Redesigning a nanobody against the DRBM domain of ribonuclease 3

The target was the DRBM domain of ribonuclease 3 from Nitratiruptor sp.

Target sequence: DFKTALQEFTQAHYGITPTYKLLGSSGPDHKKEFEVAVLLHEETISTAKGRSKKAAQQEAAKEALKILKA

Starting nanobody, numbered sequentially along the chain: EVQLVESGGGLVEAGGSLRLSCVASGLISSLSVMAWFRQVPGQEREFVSHILIRYGAIYYADSVKGRFTISRDNAKNAMYLQMNELKPDDTAVYYCAAQSKKSVSSPTTPEGYFWGQGTQVTVSS

Predicted complex (target, then binder):
Amino acid sequence: DFKTALQEFTQAHYGITPTYKLLGSSGPDHKKEFEVAVLLHEETISTAKGRSKKAAQQEAAKEALKILKA
Amino acid sequence: EVQLVESGGGLVEAGGSLRLSCVASGLISSLSVMAWFRQVPGQEREFVSHILIRYGAIYYADSVKGRFTISRDNAKNAMYLQMNELKPDDTAVYYCAAQSKKSVSSPTTPEGYFWGQGTQVTVSS
Repeated sequence: DFKTALQEFTQAHYGITPTYKLLGSSGPDHKKEFEVAVLLHEETISTAKGRSKKAAQQEAAKEALKILKA
Repeated sequence: EVQLVESGGGLVEAGGSLRLSCVASGLISSLSVMAWFRQVPGQEREFVSHILIRYGAIYYADSVKGRFTISRDNAKNAMYLQMNELKPDDTAVYYCAAQSKKSVSSPTTPEGYFWGQGTQVTVSS
């Protein structure tokens, strides 16, 4: 999964583990949307949205990999 | 706290090249991202490219990948955008932009950036 892949990448290249921060949620309860940021050294690498906190984290990790590996 | 000054814009024929420069001054140690965005009148600012300063990671919008090259000179606190194979669709005001280390905004969206004054790039057919 993308969170695991990101952790492996950042540990190998930077010697650190990414952290995730919940930025907020919005929308009606049955269609709640969460937004999460991925951080390295407390600096934001990417943000993403998902229907759960975990899904948002996976999407944010996917985007972070795309940015860091480009 | 941080000032960004762009230069290098101008008029160029399609297929030509331009090199944009951005010099940062002030509290530059507070920055995590430097980026280029562009804007056509009546449209939102469009992400072009950025550098994550600590990691040196470089990322491009698909529309410019392979034609544009972003680079940074740490000694001069300068960032450059080499634009090759320019097309009329590249016509826009180009902005140098930066994000603080405290920002929680995505580096690929205009929210959370400090902005320079912009420099006009016009590509004629």

All structures and binding effects here came from computation, not from measurement.

When it came to the first change, L52G, predicted binding got much worse. The binder's Leu52, in CDR2, had rested against the target's Ile45 and Ile67, and with glycine there the complex could not be modelled reliably. Removing the side chain probably left a gap over this hydrophobic patch.

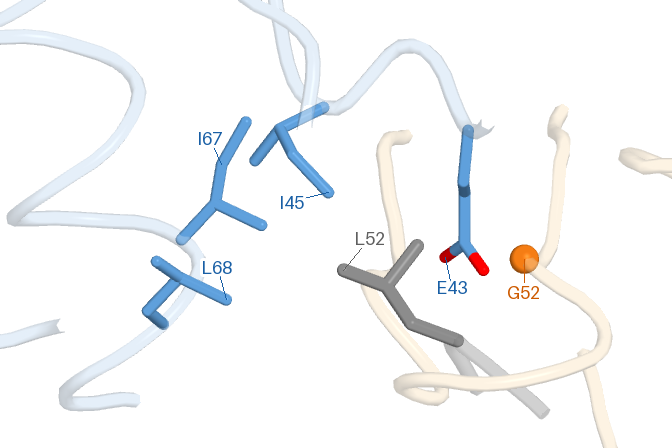
L52G near the target's Ile45 and Ile67, with the old side chain in gray, the new one in orange and target residues in blue. Throughout, dashed lines are the polar contacts of just the one model drawn; a bond that most other predictions lack is treated as absent in the text.

Predicted affinity after Y55L stood far below that of the parent sequence. In CDR2, Tyr55 had lain against the target's Tyr14, Leu40 and Ile45, hydrogen bonding to His41 and the Leu40 backbone. The leucine design had no trustworthy binding position, so the cost could have come from losing the ring, the hydrogen bonds or both.

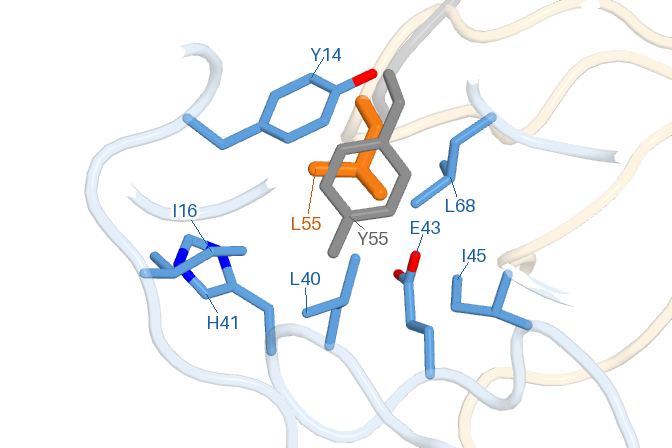
Y55L among the target's Tyr14, Leu40, His41 and Ile45.

It seemed that H50M left predicted affinity higher. His50 in CDR2 had only grazed the target's Ile67, whereas methionine settled against it, and the binder's Tyr55 gained contact with the target's His41. A flexible, nonpolar side chain likely suited isoleucine better than a polar ring did. This design became the parent sequence.

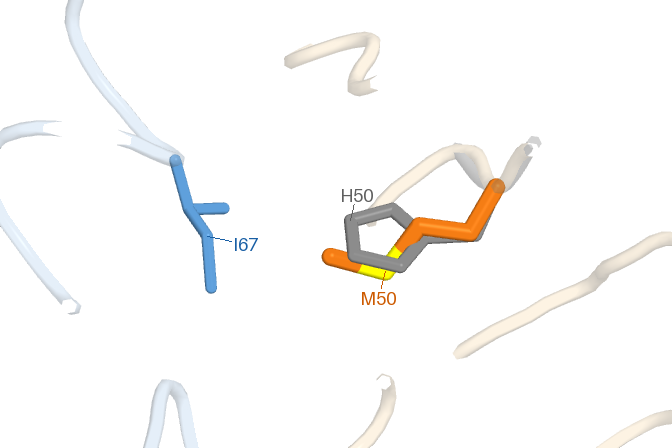
H50M beside the target's Ile67.

Following P107G, modelled binding was sharply reduced. Pro107 in CDR3 had sat against the target's Ile45, and the glycine design could not be placed with any certainty. Proline offers both a nonpolar ring and a stiff backbone, and either may have mattered.

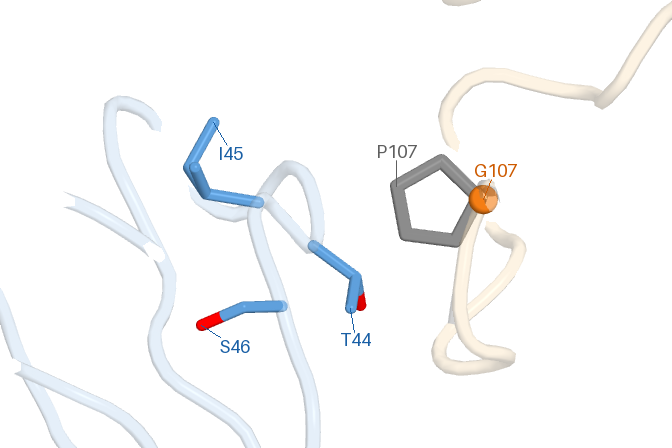
P107G laid onto the parent's pose, near the target's Thr44, Ile45 and Ser46.

Honestly, the K101Y design looked like a big step backward in predicted binding. Tyrosine touched the target's Glu43, as this CDR3 lysine had, but brought no positive charge. Elsewhere, the binder's Arg54 lost its salt bridge to Glu43, and Tyr55 left the target's His41 while picking up Ile16. A bulky neutral ring may have unsettled the polar contacts around the glutamate.

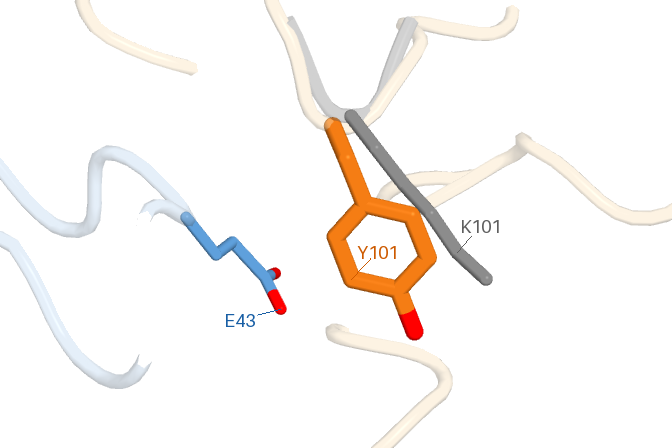
K101Y next to the target's Glu43.

With A57G, computed binding got much worse. Ala57 in CDR2 had leaned on the target's Leu68, while glycine only skimmed Ile67 and Leu68. The binder's Ile58 gained a backbone hydrogen bond to Ile67, but Tyr55 lost the target's His41 and Tyr59 lost its Ala70. Even a methyl group seemed to help seat the loop against this helix.

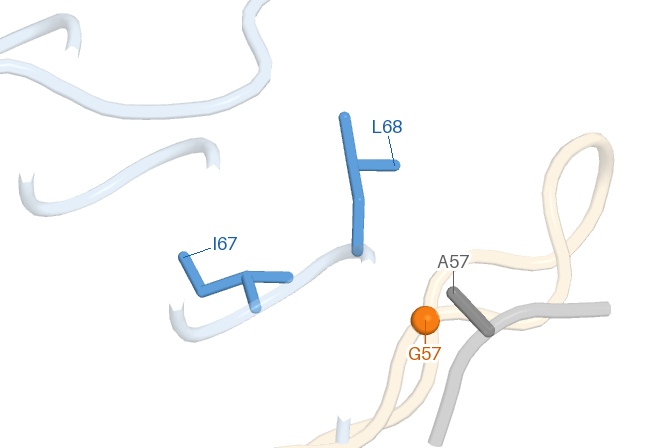
A57G facing the target's Ile67 and Leu68.

Predicted affinity after Y59N and S105Y together stood below that of the parent sequence. Tyr59 in CDR2 had covered the target's Lys66, Ile67 and Ala70 and hydrogen bonded to Lys66. Asparagine bonded to the Lys66 backbone but stayed snug only against Ala70. In CDR3, position 105 hardly reached the target's Thr44 and Thr47 as either residue. The lost ring at 59 was the likelier cause, though the changes were not tested apart.

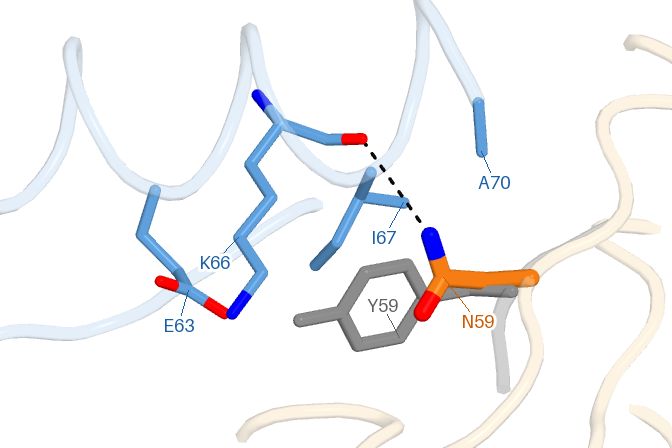
Y59N by the target's Lys66, Ile67 and Ala70.

Y55S with I58Q appeared to leave predicted affinity far lower. Serine removed the ring that had met the target's Tyr14, Leu40, His41 and Ile45, while the binder's Ile58 had been only marginally in touch with Ile67 and Ala70. No dependable model of the complex emerged. That fitted a need for a large ring at 55, although the glutamine may have contributed.

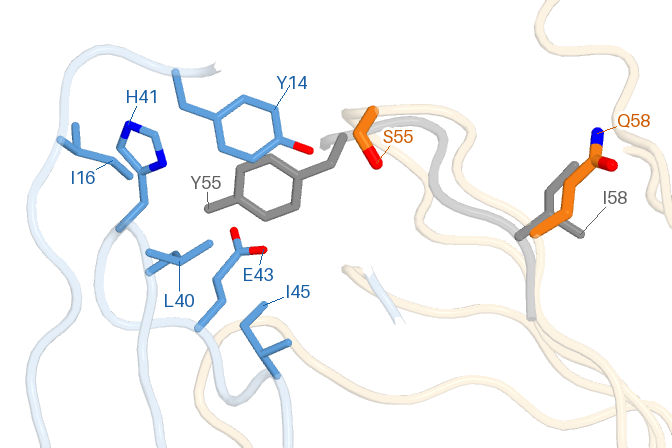
Y55S and I58Q laid onto the parent's pose, with the target's Tyr14, Leu40, His41 and Ile45.

Following Y55F and A57V, predicted binding was enhanced. Phe55 stayed against the target's Tyr14, Leu40 and Ile45, giving up the tyrosine's hydrogen bonds and its contact with His41. Val57 reached the target's Ile67 as well as Leu68. The binder's Arg54 also drew against Glu43, while Leu52 slipped off Ile67. Neither change could take the credit alone, but the hydroxyl at 55 was evidently dispensable here, and both new side chains plausibly suited the greasy surface. Both were carried into the new parent sequence.

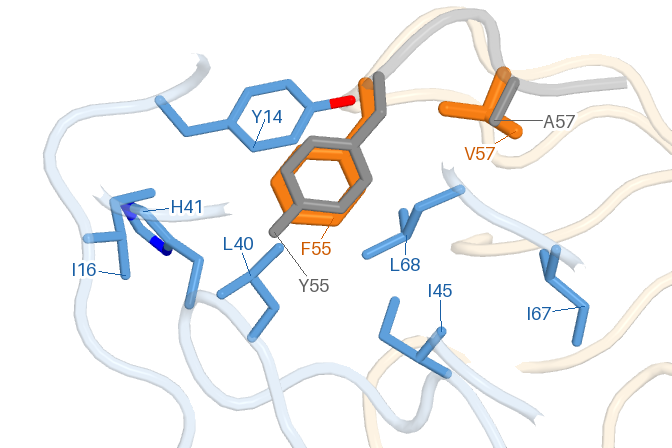
Y55F and A57V with the target's Tyr14, Leu40, Ile45, Ile67 and Leu68.

The design combining F55L and S103G looked like a major setback for predicted binding. Leu55 kept the target's Tyr14 and Leu40 but traded Ile45 for His41 and Glu43. In CDR3, Gly103 lost the backbone hydrogen bond that serine had made to the target's Thr44. New hydrogen bonds formed from CDR2 to His41 and Glu43, yet the Arg54 salt bridge broke, and the binder's Met50 and Val57 both left Ile67. Leucine may have shifted CDR2 off the hydrophobic patch, though the glycine could share the blame.

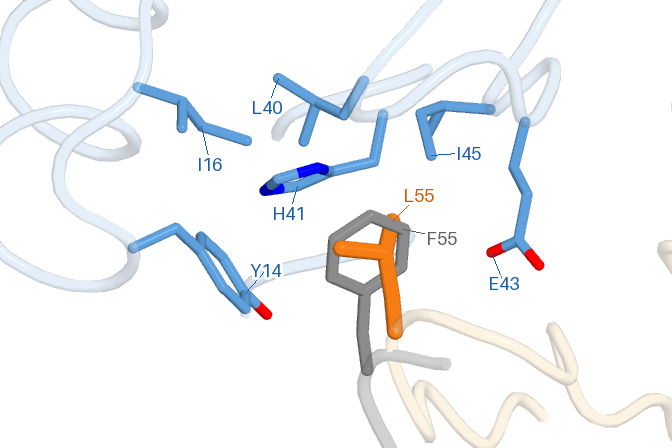
F55L among the target's Tyr14, Leu40, His41, Glu43 and Ile45.

When it came to Y59Q with T108I, modelled binding got worse. Gln59 hydrogen bonded to the target's backbone at Lys66, Ile67 and Lys69, but of the surface tyrosine had covered it kept only Ile67. Ile108 in CDR3 stayed on the fringe, much like threonine. The binder's Pro107 gained contact with Ile67 as Met50 lost it. As with asparagine, hydrogen bonds at 59 did not seem to replace a broad ring, though again a second change was present.

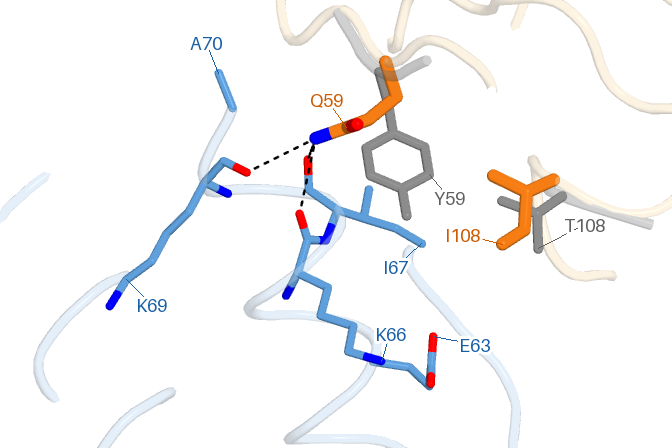
Y59Q and T108I near the target's Lys66, Ile67, Lys69 and Ala70.

Computed affinity after P107R stood below that of the parent sequence. Arginine gave up proline's contact with the target's Ile45, instead lying along Thr44 and hydrogen bonding to its backbone. The binder's Ser106 also lost the target's Thr47. Taken with the glycine result, this suggested that proline's compact shape held CDR3 against the target's strand.

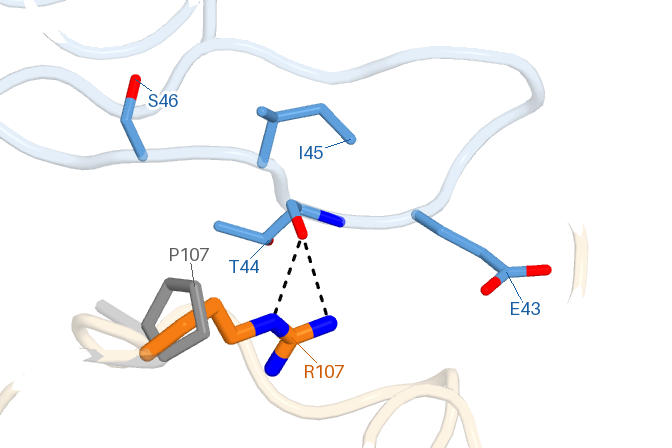
P107R beside the target's Thr44 and Ile45.

It seemed that L52F and R54K together left predicted affinity lower. Phe52 kept the target's Ile45 and added Ile67. Lys54, also in CDR2, preserved the salt bridge to the target's Glu43 and hydrogen bonded to His41, but no longer nestled against either as arginine had. That looser fit, or crowding by the new ring, might have been responsible, but the contacts did not settle it.

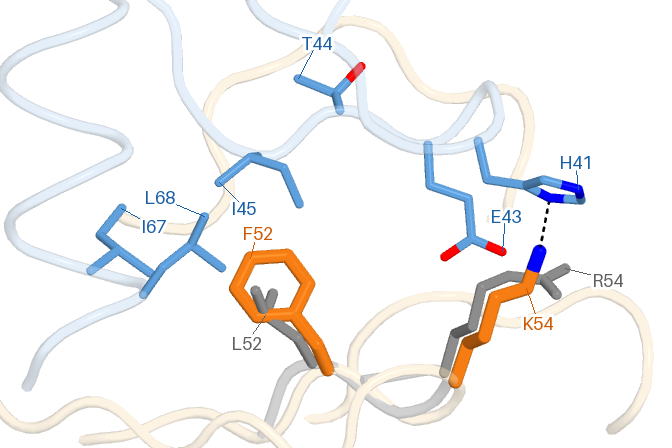
R54K and L52F with the target's His41, Glu43, Ile45 and Ile67.

Following R54M, predicted binding was reduced. Methionine still lay against the target's His41 and Glu43 but could not form arginine's salt bridge. This single change suggested that charge mattered at 54, while the lysine design hinted that charge alone might not suffice.

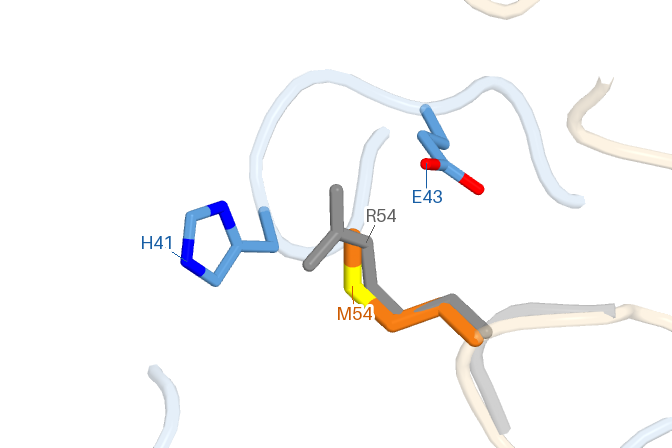
R54M next to the target's His41 and Glu43.

Honestly, the V104F design looked like a wash for predicted binding. Val104 in CDR3 had touched the target's Lys21 and Leu23, and phenylalanine kept both while extending to Leu39. The extra contact brought no clear benefit, for reasons the contacts did not reveal, and the parent sequence kept valine.

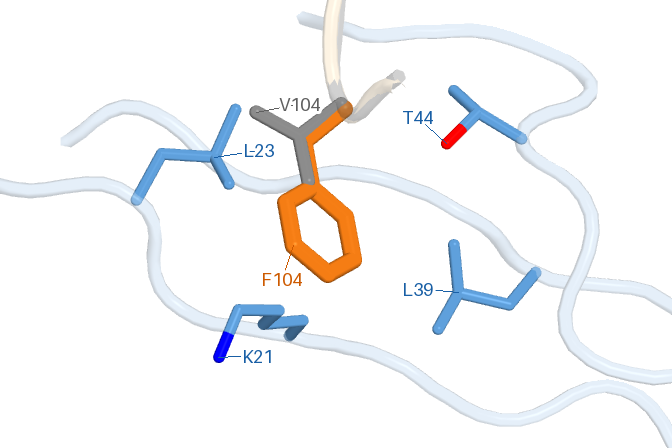
V104F by the target's Lys21, Leu23 and Leu39.

With V57A and K101R, computed binding got worse. Ala57 held on to the target's Leu68 but lost Ile67. Arg101 touched the target's Glu43 just as lysine had, and the binder's Tyr59 regained a hydrogen bond to Lys66. The result was consistent with valine filling its site better than alanine, although a cost from arginine could not be excluded.

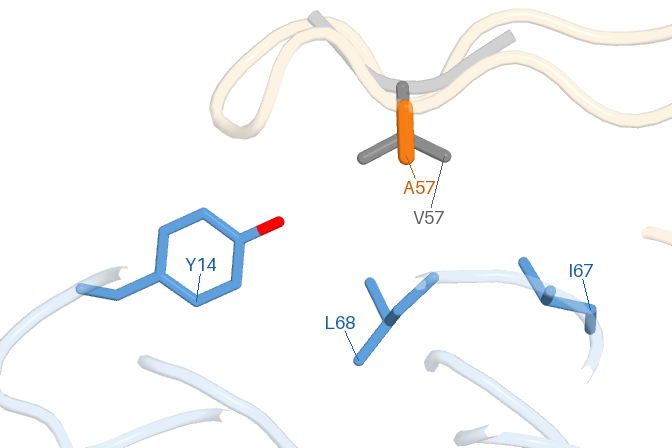
V57A facing the target's Ile67 and Leu68.

The best design overall carried H50M, Y55F and A57V, all in CDR2. Its interface was modelled with confidence, and its predicted binding was far better than that of the starting nanobody.

Final sequence: EVQLVESGGGLVEAGGSLRLSCVASGLISSLSVMAWFRQVPGQEREFVSMILIRFGVIYYADSVKGRFTISRDNAKNAMYLQMNELKPDDTAVYYCAAQSKKSVSSPTTPEGYFWGQGTQVTVSS

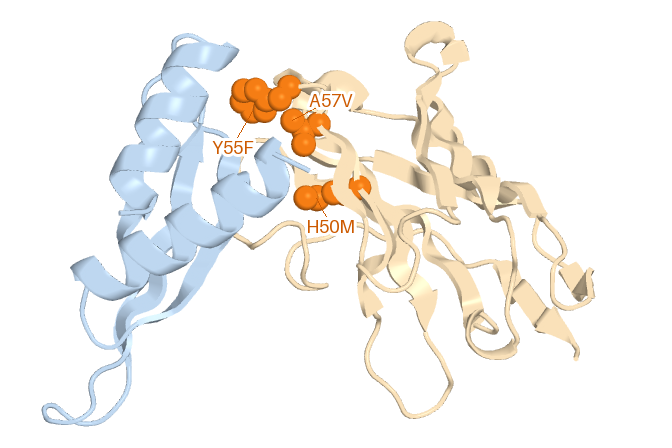
The final complex, with the target in pale blue, the binder in pale orange and side chains that differ from the start as orange spheres.

Above all, the predictions favored nonpolar coverage of the target's Tyr14, Leu40, Ile45, Ile67 and Leu68. On the binder, that meant methionine at 50, leucine at 52, an aromatic ring at 55 and valine at 57, with tyrosine at 59 lying across the target's Lys66, Ile67 and Ala70. Beside this patch, the target's Glu43 was best served by a salt bridge from Arg54, with Lys101 and Ser32 alongside. In CDR3, the favored design kept Pro107 against the target's Ile45 and the backbone of Ser103 bonded to its Thr44, while position 104 accepted valine or phenylalanine.

The predictions argued against glycine at 52, 57 or 107, leucine or serine at 55, and neutral replacements for Arg54 or Lys101. They also disfavored trading nonpolar contact for hydrogen bonds, as in the designs with an amide side chain at 59 or arginine at 107.